User: I have a nanobody designed against a DUF6968 domain-containing protein from Hyphomicrobiales. How does it sit on the target?

Target: MLIATRLITLIQNSNKIQVEVRLFAPIKEEADWICWYEIDWPSARRSSFAAGLDSMQAIYLAQQKIGIDIYMSNHHAKGSIYWQTPNSGYGFPVPKNGRVFLVGEDKIFDG

Starting binder: QVQLQESGGGLVQAGGSLRLSCAASGNIFGLLILGWYRQAPGKEREFVAAIAYDENTKYADSVKGRFTISRDNAKNTVYLQMNSLKPEDTAVYYCASIDDRYWGQGTQVTVSS

Advisor: It covers two mostly helical patches. Numbering each chain sequentially, binder Ile33, Ala50, Ala52, Asn56 and Lys58 surround target Met72, while binder Tyr37, Ser97, Ile98, Asp100 and Trp103 gather around target Asn97. Binder Phe47 rests against target Val100 and Phe101. All structures here are predicted, and the binding outcomes are computed from them rather than measured.

User: Binder Asp100, in CDR3, lies against target Asn97. Would you expect D100E to destabilise the complex?

Advisor: Yes, the complex is likely destabilised, so the parent sequence, the best design so far, stays the starting one. Glutamate keeps the charge and adds a methylene, but no reliable pose emerges to explain why that hurts in this setting.

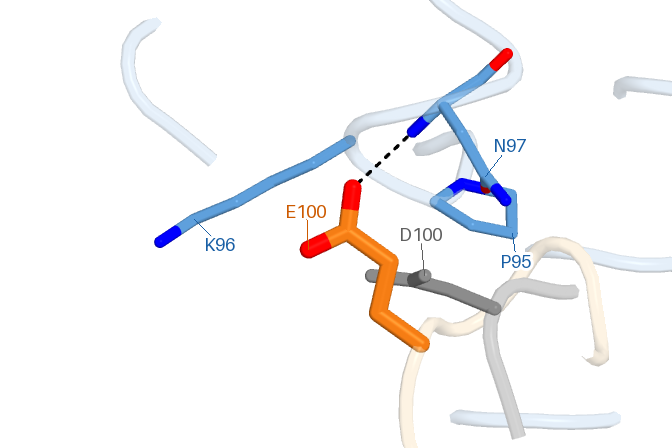
D100E beside target Pro95, Lys96 and Asn97, with the old side chain gray, the new one orange and target residues blue. Throughout, dashed lines are the polar contacts of just the one model drawn; the description keeps to bonds found in a majority of the models.

User: Binder Asp99 only grazes target Pro95. Does D99H make the binder stick better?

Advisor: No, predicted binding stays roughly where it was, and the change is not kept. Histidine lies against target Lys65, while binder Trp103 loses contact with target Asn97. The gain and loss may cancel.

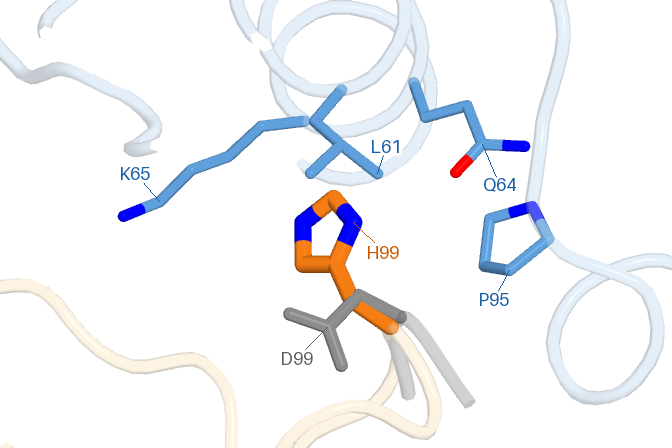
D99H with target Leu61, Gln64, Lys65 and Pro95.

User: Binder Gly30 in CDR1 has no lasting contact, while Asn56 in CDR2 hydrogen-bonds to the target's Met72 backbone and touches its Asn74. Can G30S+N56R be regarded as beneficial?

Advisor: No, the pair is predicted to be detrimental and is dropped. The binder cannot be placed with confidence. A long arginine may be unable to make asparagine's short hydrogen bond, though serine could also restrict CDR1.

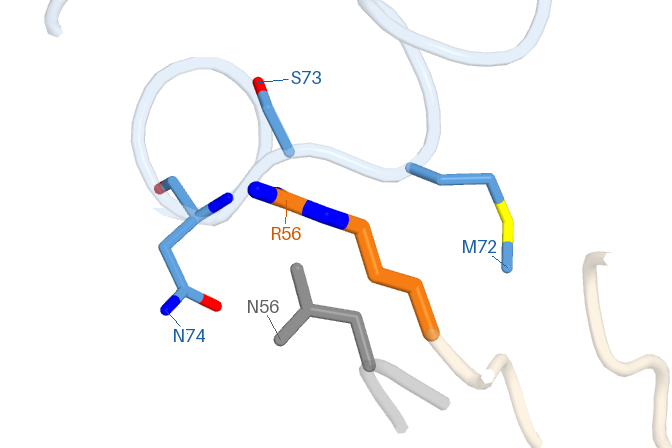
N56R with target Met72, Ser73 and Asn74.

User: Binder Arg101, in CDR3, hydrogen-bonds to the backbone of target Ala51. Can I order R101D without worrying about losing binding?

Advisor: Yes, binding is expected to improve, and this becomes the parent sequence. Aspartate rests on target Lys96 and hydrogen-bonds to both the backbone and side chain of target Asn97. Binder Ile98 gains target Phe101, and binder Asp100 trades target Asn97 for a salt bridge with target Lys65. An acid probably suits the neighbouring lysines better than arginine does.

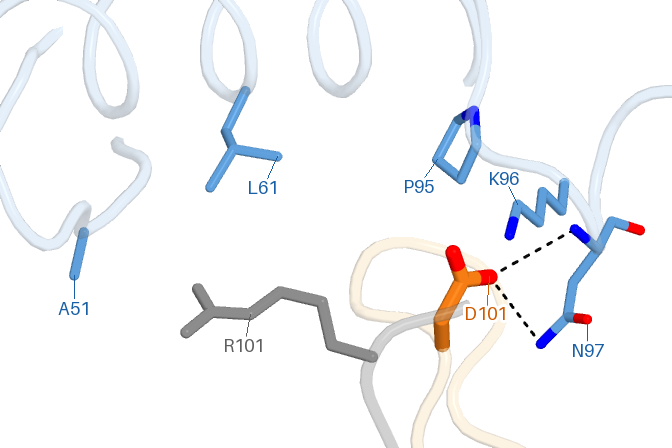
R101D with target Ala51, Leu61, Pro95, Lys96 and Asn97.

User: Binder Gly30 now brushes target Phe49 and Lys65. Does the G30F variant hold on more tightly?

Advisor: Seemingly not; its modelled grip stays similar, and glycine remains. The ring finds no consistent partner on the target, which may be why the extra hydrophobic surface adds nothing.

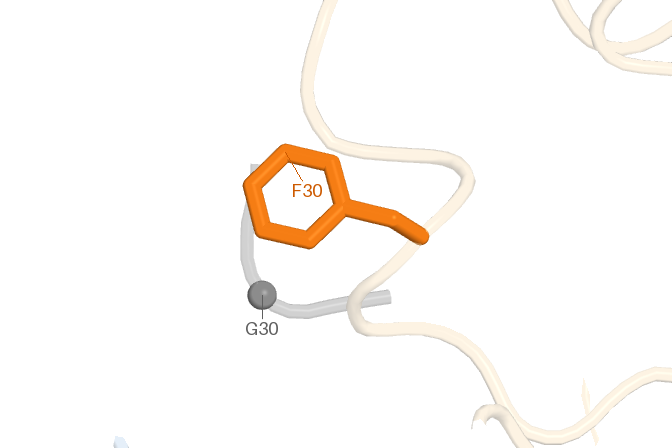
G30F, with the old binder laid onto the new pose and no target residue near enough to draw.

User: Binder Ile51, in CDR2, makes only glancing contact with target Met72. What happens to affinity with I51M?

Advisor: Predicted affinity holds steady, and the parent sequence stands. Methionine also just skims target Met72, although binder Asp101 loses its hydrogen bond to the side chain of target Asn97. Position 51 seems to contribute little directly.

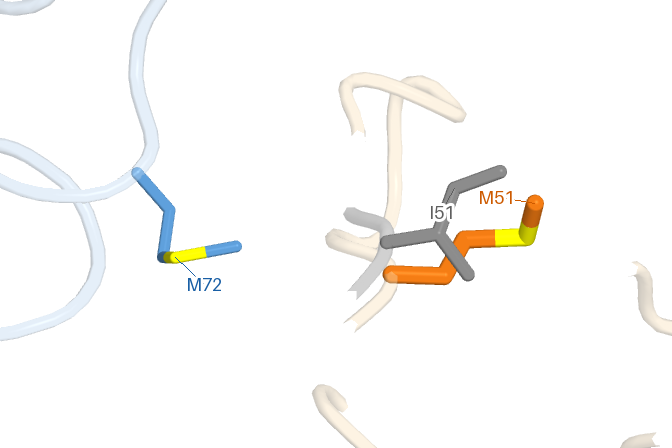
I51M beside target Met72.

User: Binder Ala52 sits against target Met72, and binder Asp99 now leans on target Lys65. Would you expect A52I+D99G to destabilise the complex?

Advisor: Yes, it is likely destabilised, and neither change is kept. No dependable pose is found. Branched isoleucine may crowd target Met72, or glycine may loosen CDR3 while removing an acid beside a lysine.

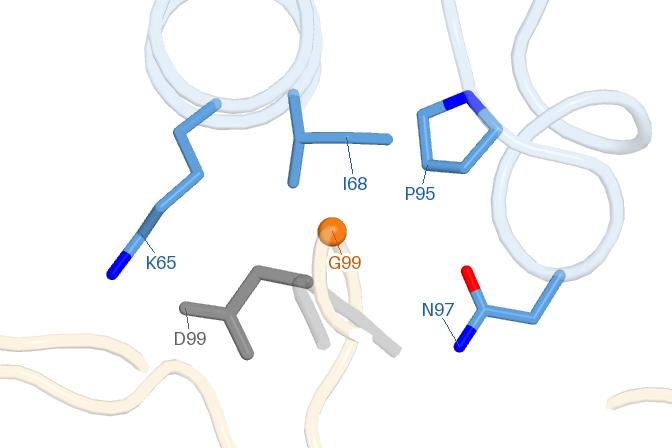
D99G with target Lys65, Ile68, Pro95 and Asn97.

User: Binder Asn56 bonds to the target's Met72 backbone and touches its Asn74, while binder Lys58 lies across target Met72 and Phe101. Does N56D+K58G make the binder stick better?

Advisor: No, it makes predicted binding worse, so the parent sequence is unchanged. The pose is uncertain, but either change could be responsible: aspartate's side chain cannot donate a hydrogen bond to a backbone carbonyl, and glycine removes the hydrocarbon stem that covers two hydrophobic residues.

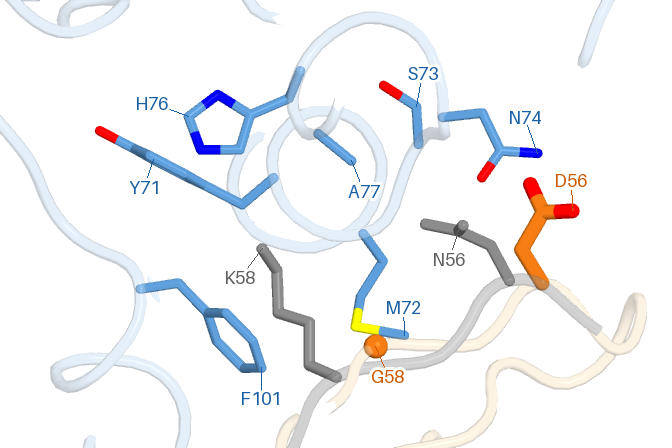
N56D+K58G with target Tyr71, Met72, Asn74 and Phe101.

User: Binder Phe29 contacts target Phe49, and binder Ala50 contacts target Met72. Can F29D+A50L be regarded as beneficial for engaging the target?

Advisor: No, it is computed to be detrimental and is set aside. The binder has no convincing placement. Replacing an aromatic contact with a charge could be costly, and leucine may not fit where alanine does.

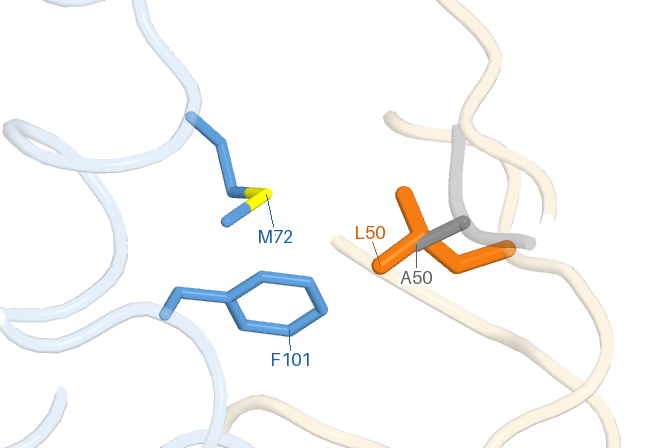
A50L with target Met72 and Phe101.

User: Binder Asp100 forms a salt bridge with target Lys65, while binder Asp101 touches target Lys96 and hydrogen-bonds to target Asn97. Can I order D100E+D101E without risking binding?

Advisor: Yes, binding is predicted to improve, and both changes enter the parent sequence. Binder Glu100 keeps the salt bridge, while binder Glu101 lies along target Pro95 and Lys96 and hydrogen-bonds to the latter's backbone. The longer reach may suit this patch. D100E alone fares worse in the starting design, so context seems to matter, and neither change can take sole credit.

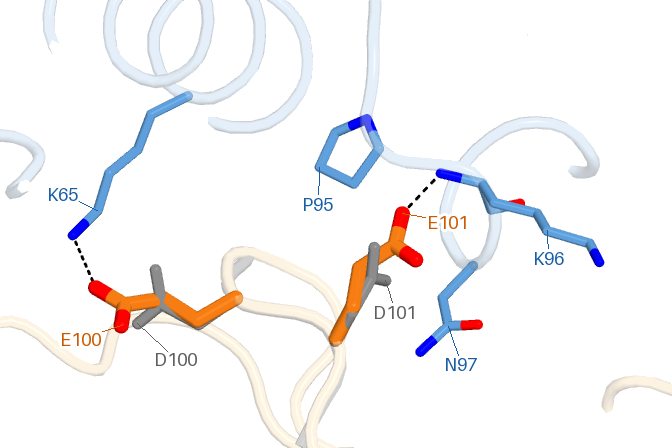
D100E+D101E with target Lys65, Pro95, Lys96 and Asn97.

User: Binder Leu32, in CDR1, rests on target Lys65, and binder Asn56 still bonds to the backbone of target Met72. Does L32W+N56W hold on more tightly?

Advisor: Seemingly not; its predicted grip loosens, and the pair is discarded. Binder Trp32 meets target Arg46 instead, and binder Trp56 covers target Met72, Asn74 and Ala77. The backbone hydrogen bond is gone, as is the salt bridge from binder Asp99 to target Lys65. Added bulk apparently fails to repay those polar losses.

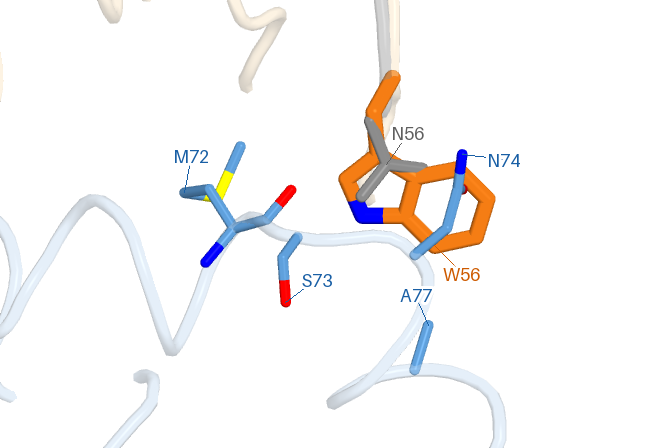
N56W with target Met72, Ser73, Asn74 and Ala77.

User: Binder Ile98, in CDR3, nestles among target Ile68, Asn97 and Phe101. What happens to affinity when I98T is introduced?

Advisor: Predicted affinity falls sharply, so isoleucine stays. The variant has no trustworthy pose. Threonine is also branched, but it is smaller and polar, so it probably underfills this largely hydrophobic site and buries a hydroxyl there.

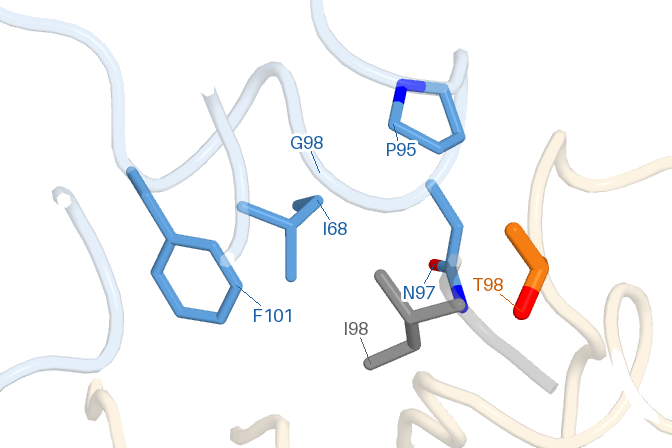
I98T with target Ile68, Asn97 and Phe101.

User: Binder Leu31 has no stable target contact, and binder Ala52 touches target Met72. Would you expect L31I+A52S to destabilise the complex?

Advisor: No, the complex is likely stabilised by a large margin, making this the parent sequence. Binder Ile31 just grazes target Lys65, and binder Ser52 stays against target Met72. Binder Asp54 gains a salt bridge with target Arg46, while binder Lys58 leaves target Met72. The local contacts hardly explain so large a gain; the pair may shift the loops enough to allow the new bridge.

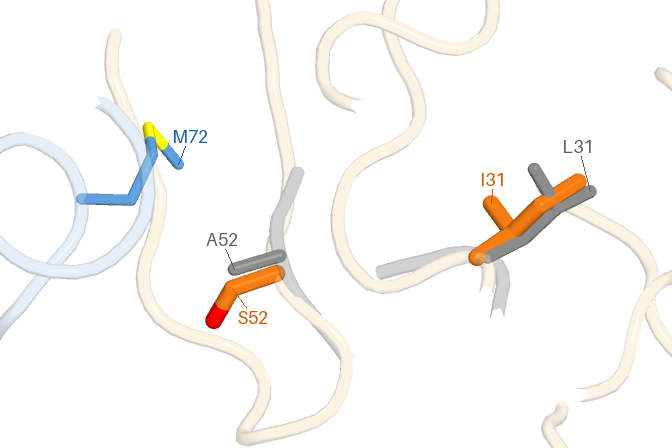
L31I+A52S with target Met72.

User: Binder Ser52 touches target Met72, and binder Asn56 bonds to that residue's backbone. Does S52I+N56E make the binder stick better?

Advisor: No, predicted binding is far worse, and neither change is carried forward. With no reliable pose, the cause is uncertain. Isoleucine may again be too bulky at 52, and glutamate lacks asparagine's side-chain hydrogen-bond donor.

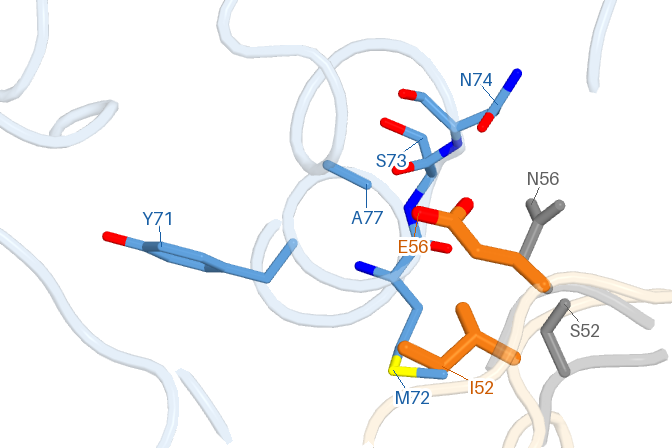
S52I+N56E laid onto the earlier design's pose, with target Tyr71, Met72, Ser73 and Asn74.

User: Binder Ile31 skims target Lys65, and binder Leu32 sits firmly against it. Can I31Q+L32V be regarded as beneficial?

Advisor: No, it is predicted to be strongly detrimental, so the parent sequence holds. Binder Gln31 hydrogen-bonds to target Arg46 and Ser48 and touches target Phe49, while binder Val32 scarcely reaches target Arg46 and Lys65. The backbone of binder Gly30 switches from target Lys65 to Arg46, binder Phe29 leaves target Phe49, and binder Asp54 loses its salt bridge. Despite new contacts, CDR1 seems to settle into a poorer arrangement.

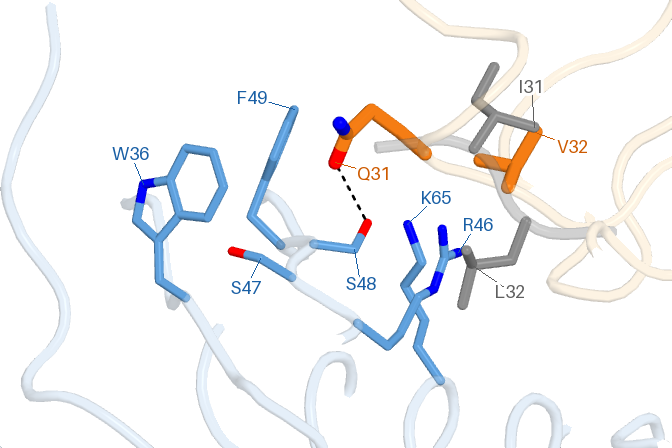
I31Q+L32V, with the old binder laid onto the new pose, near target Arg46, Ser48, Phe49 and Lys65.

User: Binder Ile33, in CDR1, lies on target Ile68 and Met72. Can I order I33F without worrying about losing binding?

Advisor: Yes, modelled binding improves, and I33F joins the parent sequence. The ring keeps both contacts and adds target Asp69, probably covering the helix face more fully. Binder Leu32 gains target Arg46, binder Lys58 regains target Met72, and binder Glu101 bonds to the backbone of target Asn97, although binder Glu100 loses its salt bridge.

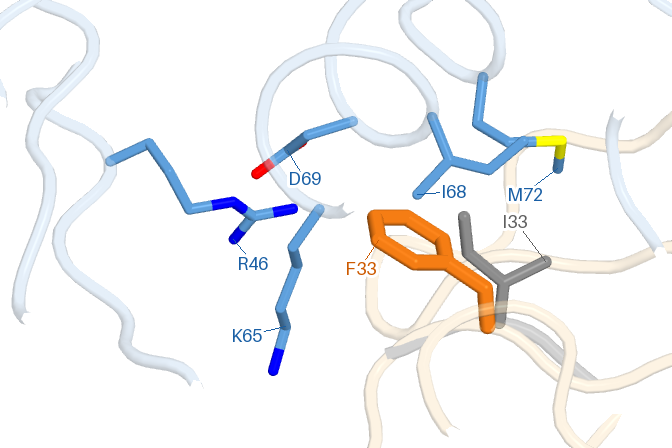
I33F with target Arg46, Lys65, Ile68, Asp69 and Met72.

User: Binder Asp99 lies against target Lys65 and forms a salt bridge with it. Does the D99Y variant hold on more tightly?

Advisor: Seemingly not; its predicted grip loosens greatly, and aspartate is retained. No credible pose results. Tyrosine removes the charge and adds bulk. Histidine is tolerated here in the starting design, which lacks this bridge, so the acid probably matters once it is paired.

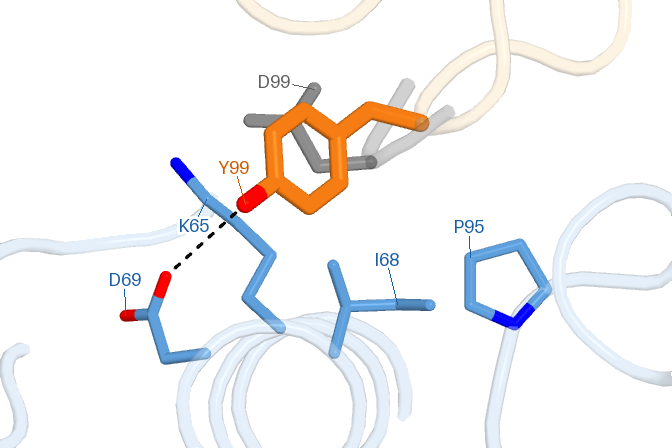
D99Y with target Lys65, Ile68, Asp69 and Pro95.

User: Binder Ser52 touches target Met72. Binder Glu101 lies along target Pro95, Lys96 and Asn97, bonding to the backbone of the latter two. What happens to affinity with S52F+E101T?

Advisor: Computed affinity falls steeply, and the parent sequence is kept. The binder's position is unresolved. Phenylalanine may collide with target Met72, and short, neutral threonine may miss the backbone bonds, but the two effects cannot be separated.

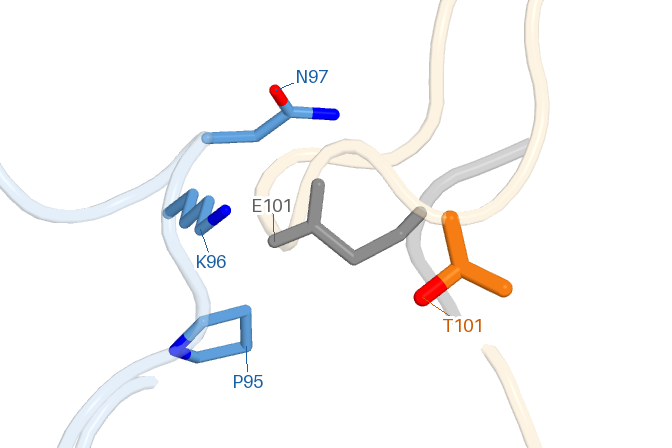
E101T laid onto the earlier design's pose, with target Pro95, Lys96 and Asn97.

User: Which design comes out best, and what does this target want from a binder?

Advisor: The best carries L31I+I33F+A52S+D100E+R101E. It is predicted to bind far better than the start, with a confidently modelled interface.

Final binder: QVQLQESGGGLVQAGGSLRLSCAASGNIFGILFLGWYRQAPGKEREFVAAISYDENTKYADSVKGRFTISRDNAKNTVYLQMNSLKPEDTAVYYCASIDEEYWGQGTQVTVSS

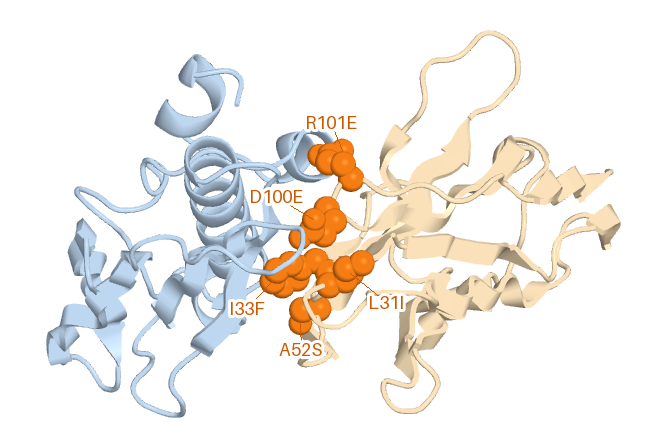
The whole final complex, with the target pale blue, the binder pale orange and side chains that differ from the start as orange spheres.

The predictions favor hydrophobic cover over target Ile68, Met72 and Phe101, supplied by binder Phe33 and Ile98 alongside Phe47 and the stem of Lys58. They also favor an acidic CDR3, with binder Asp99 paired to target Lys65 and binder Glu101 reaching the backbone of target Lys96 and Asn97. Binder Tyr37, Ser97 and Trp103 surround target Asn97, and binder Asp54 pairs with target Arg46, though no design varies these.

Changes made only in pairs suggest, less firmly, keeping binder positions 50 and 52 small, Asn56 as a hydrogen-bond donor, and Phe29, Ile31 and Leu32 hydrophobic. The predictions argue against a polar residue at binder position 98, arginine at 101, removing the acid at 99 once it is paired, and giving up established hydrogen bonds or salt bridges merely to touch more of the target.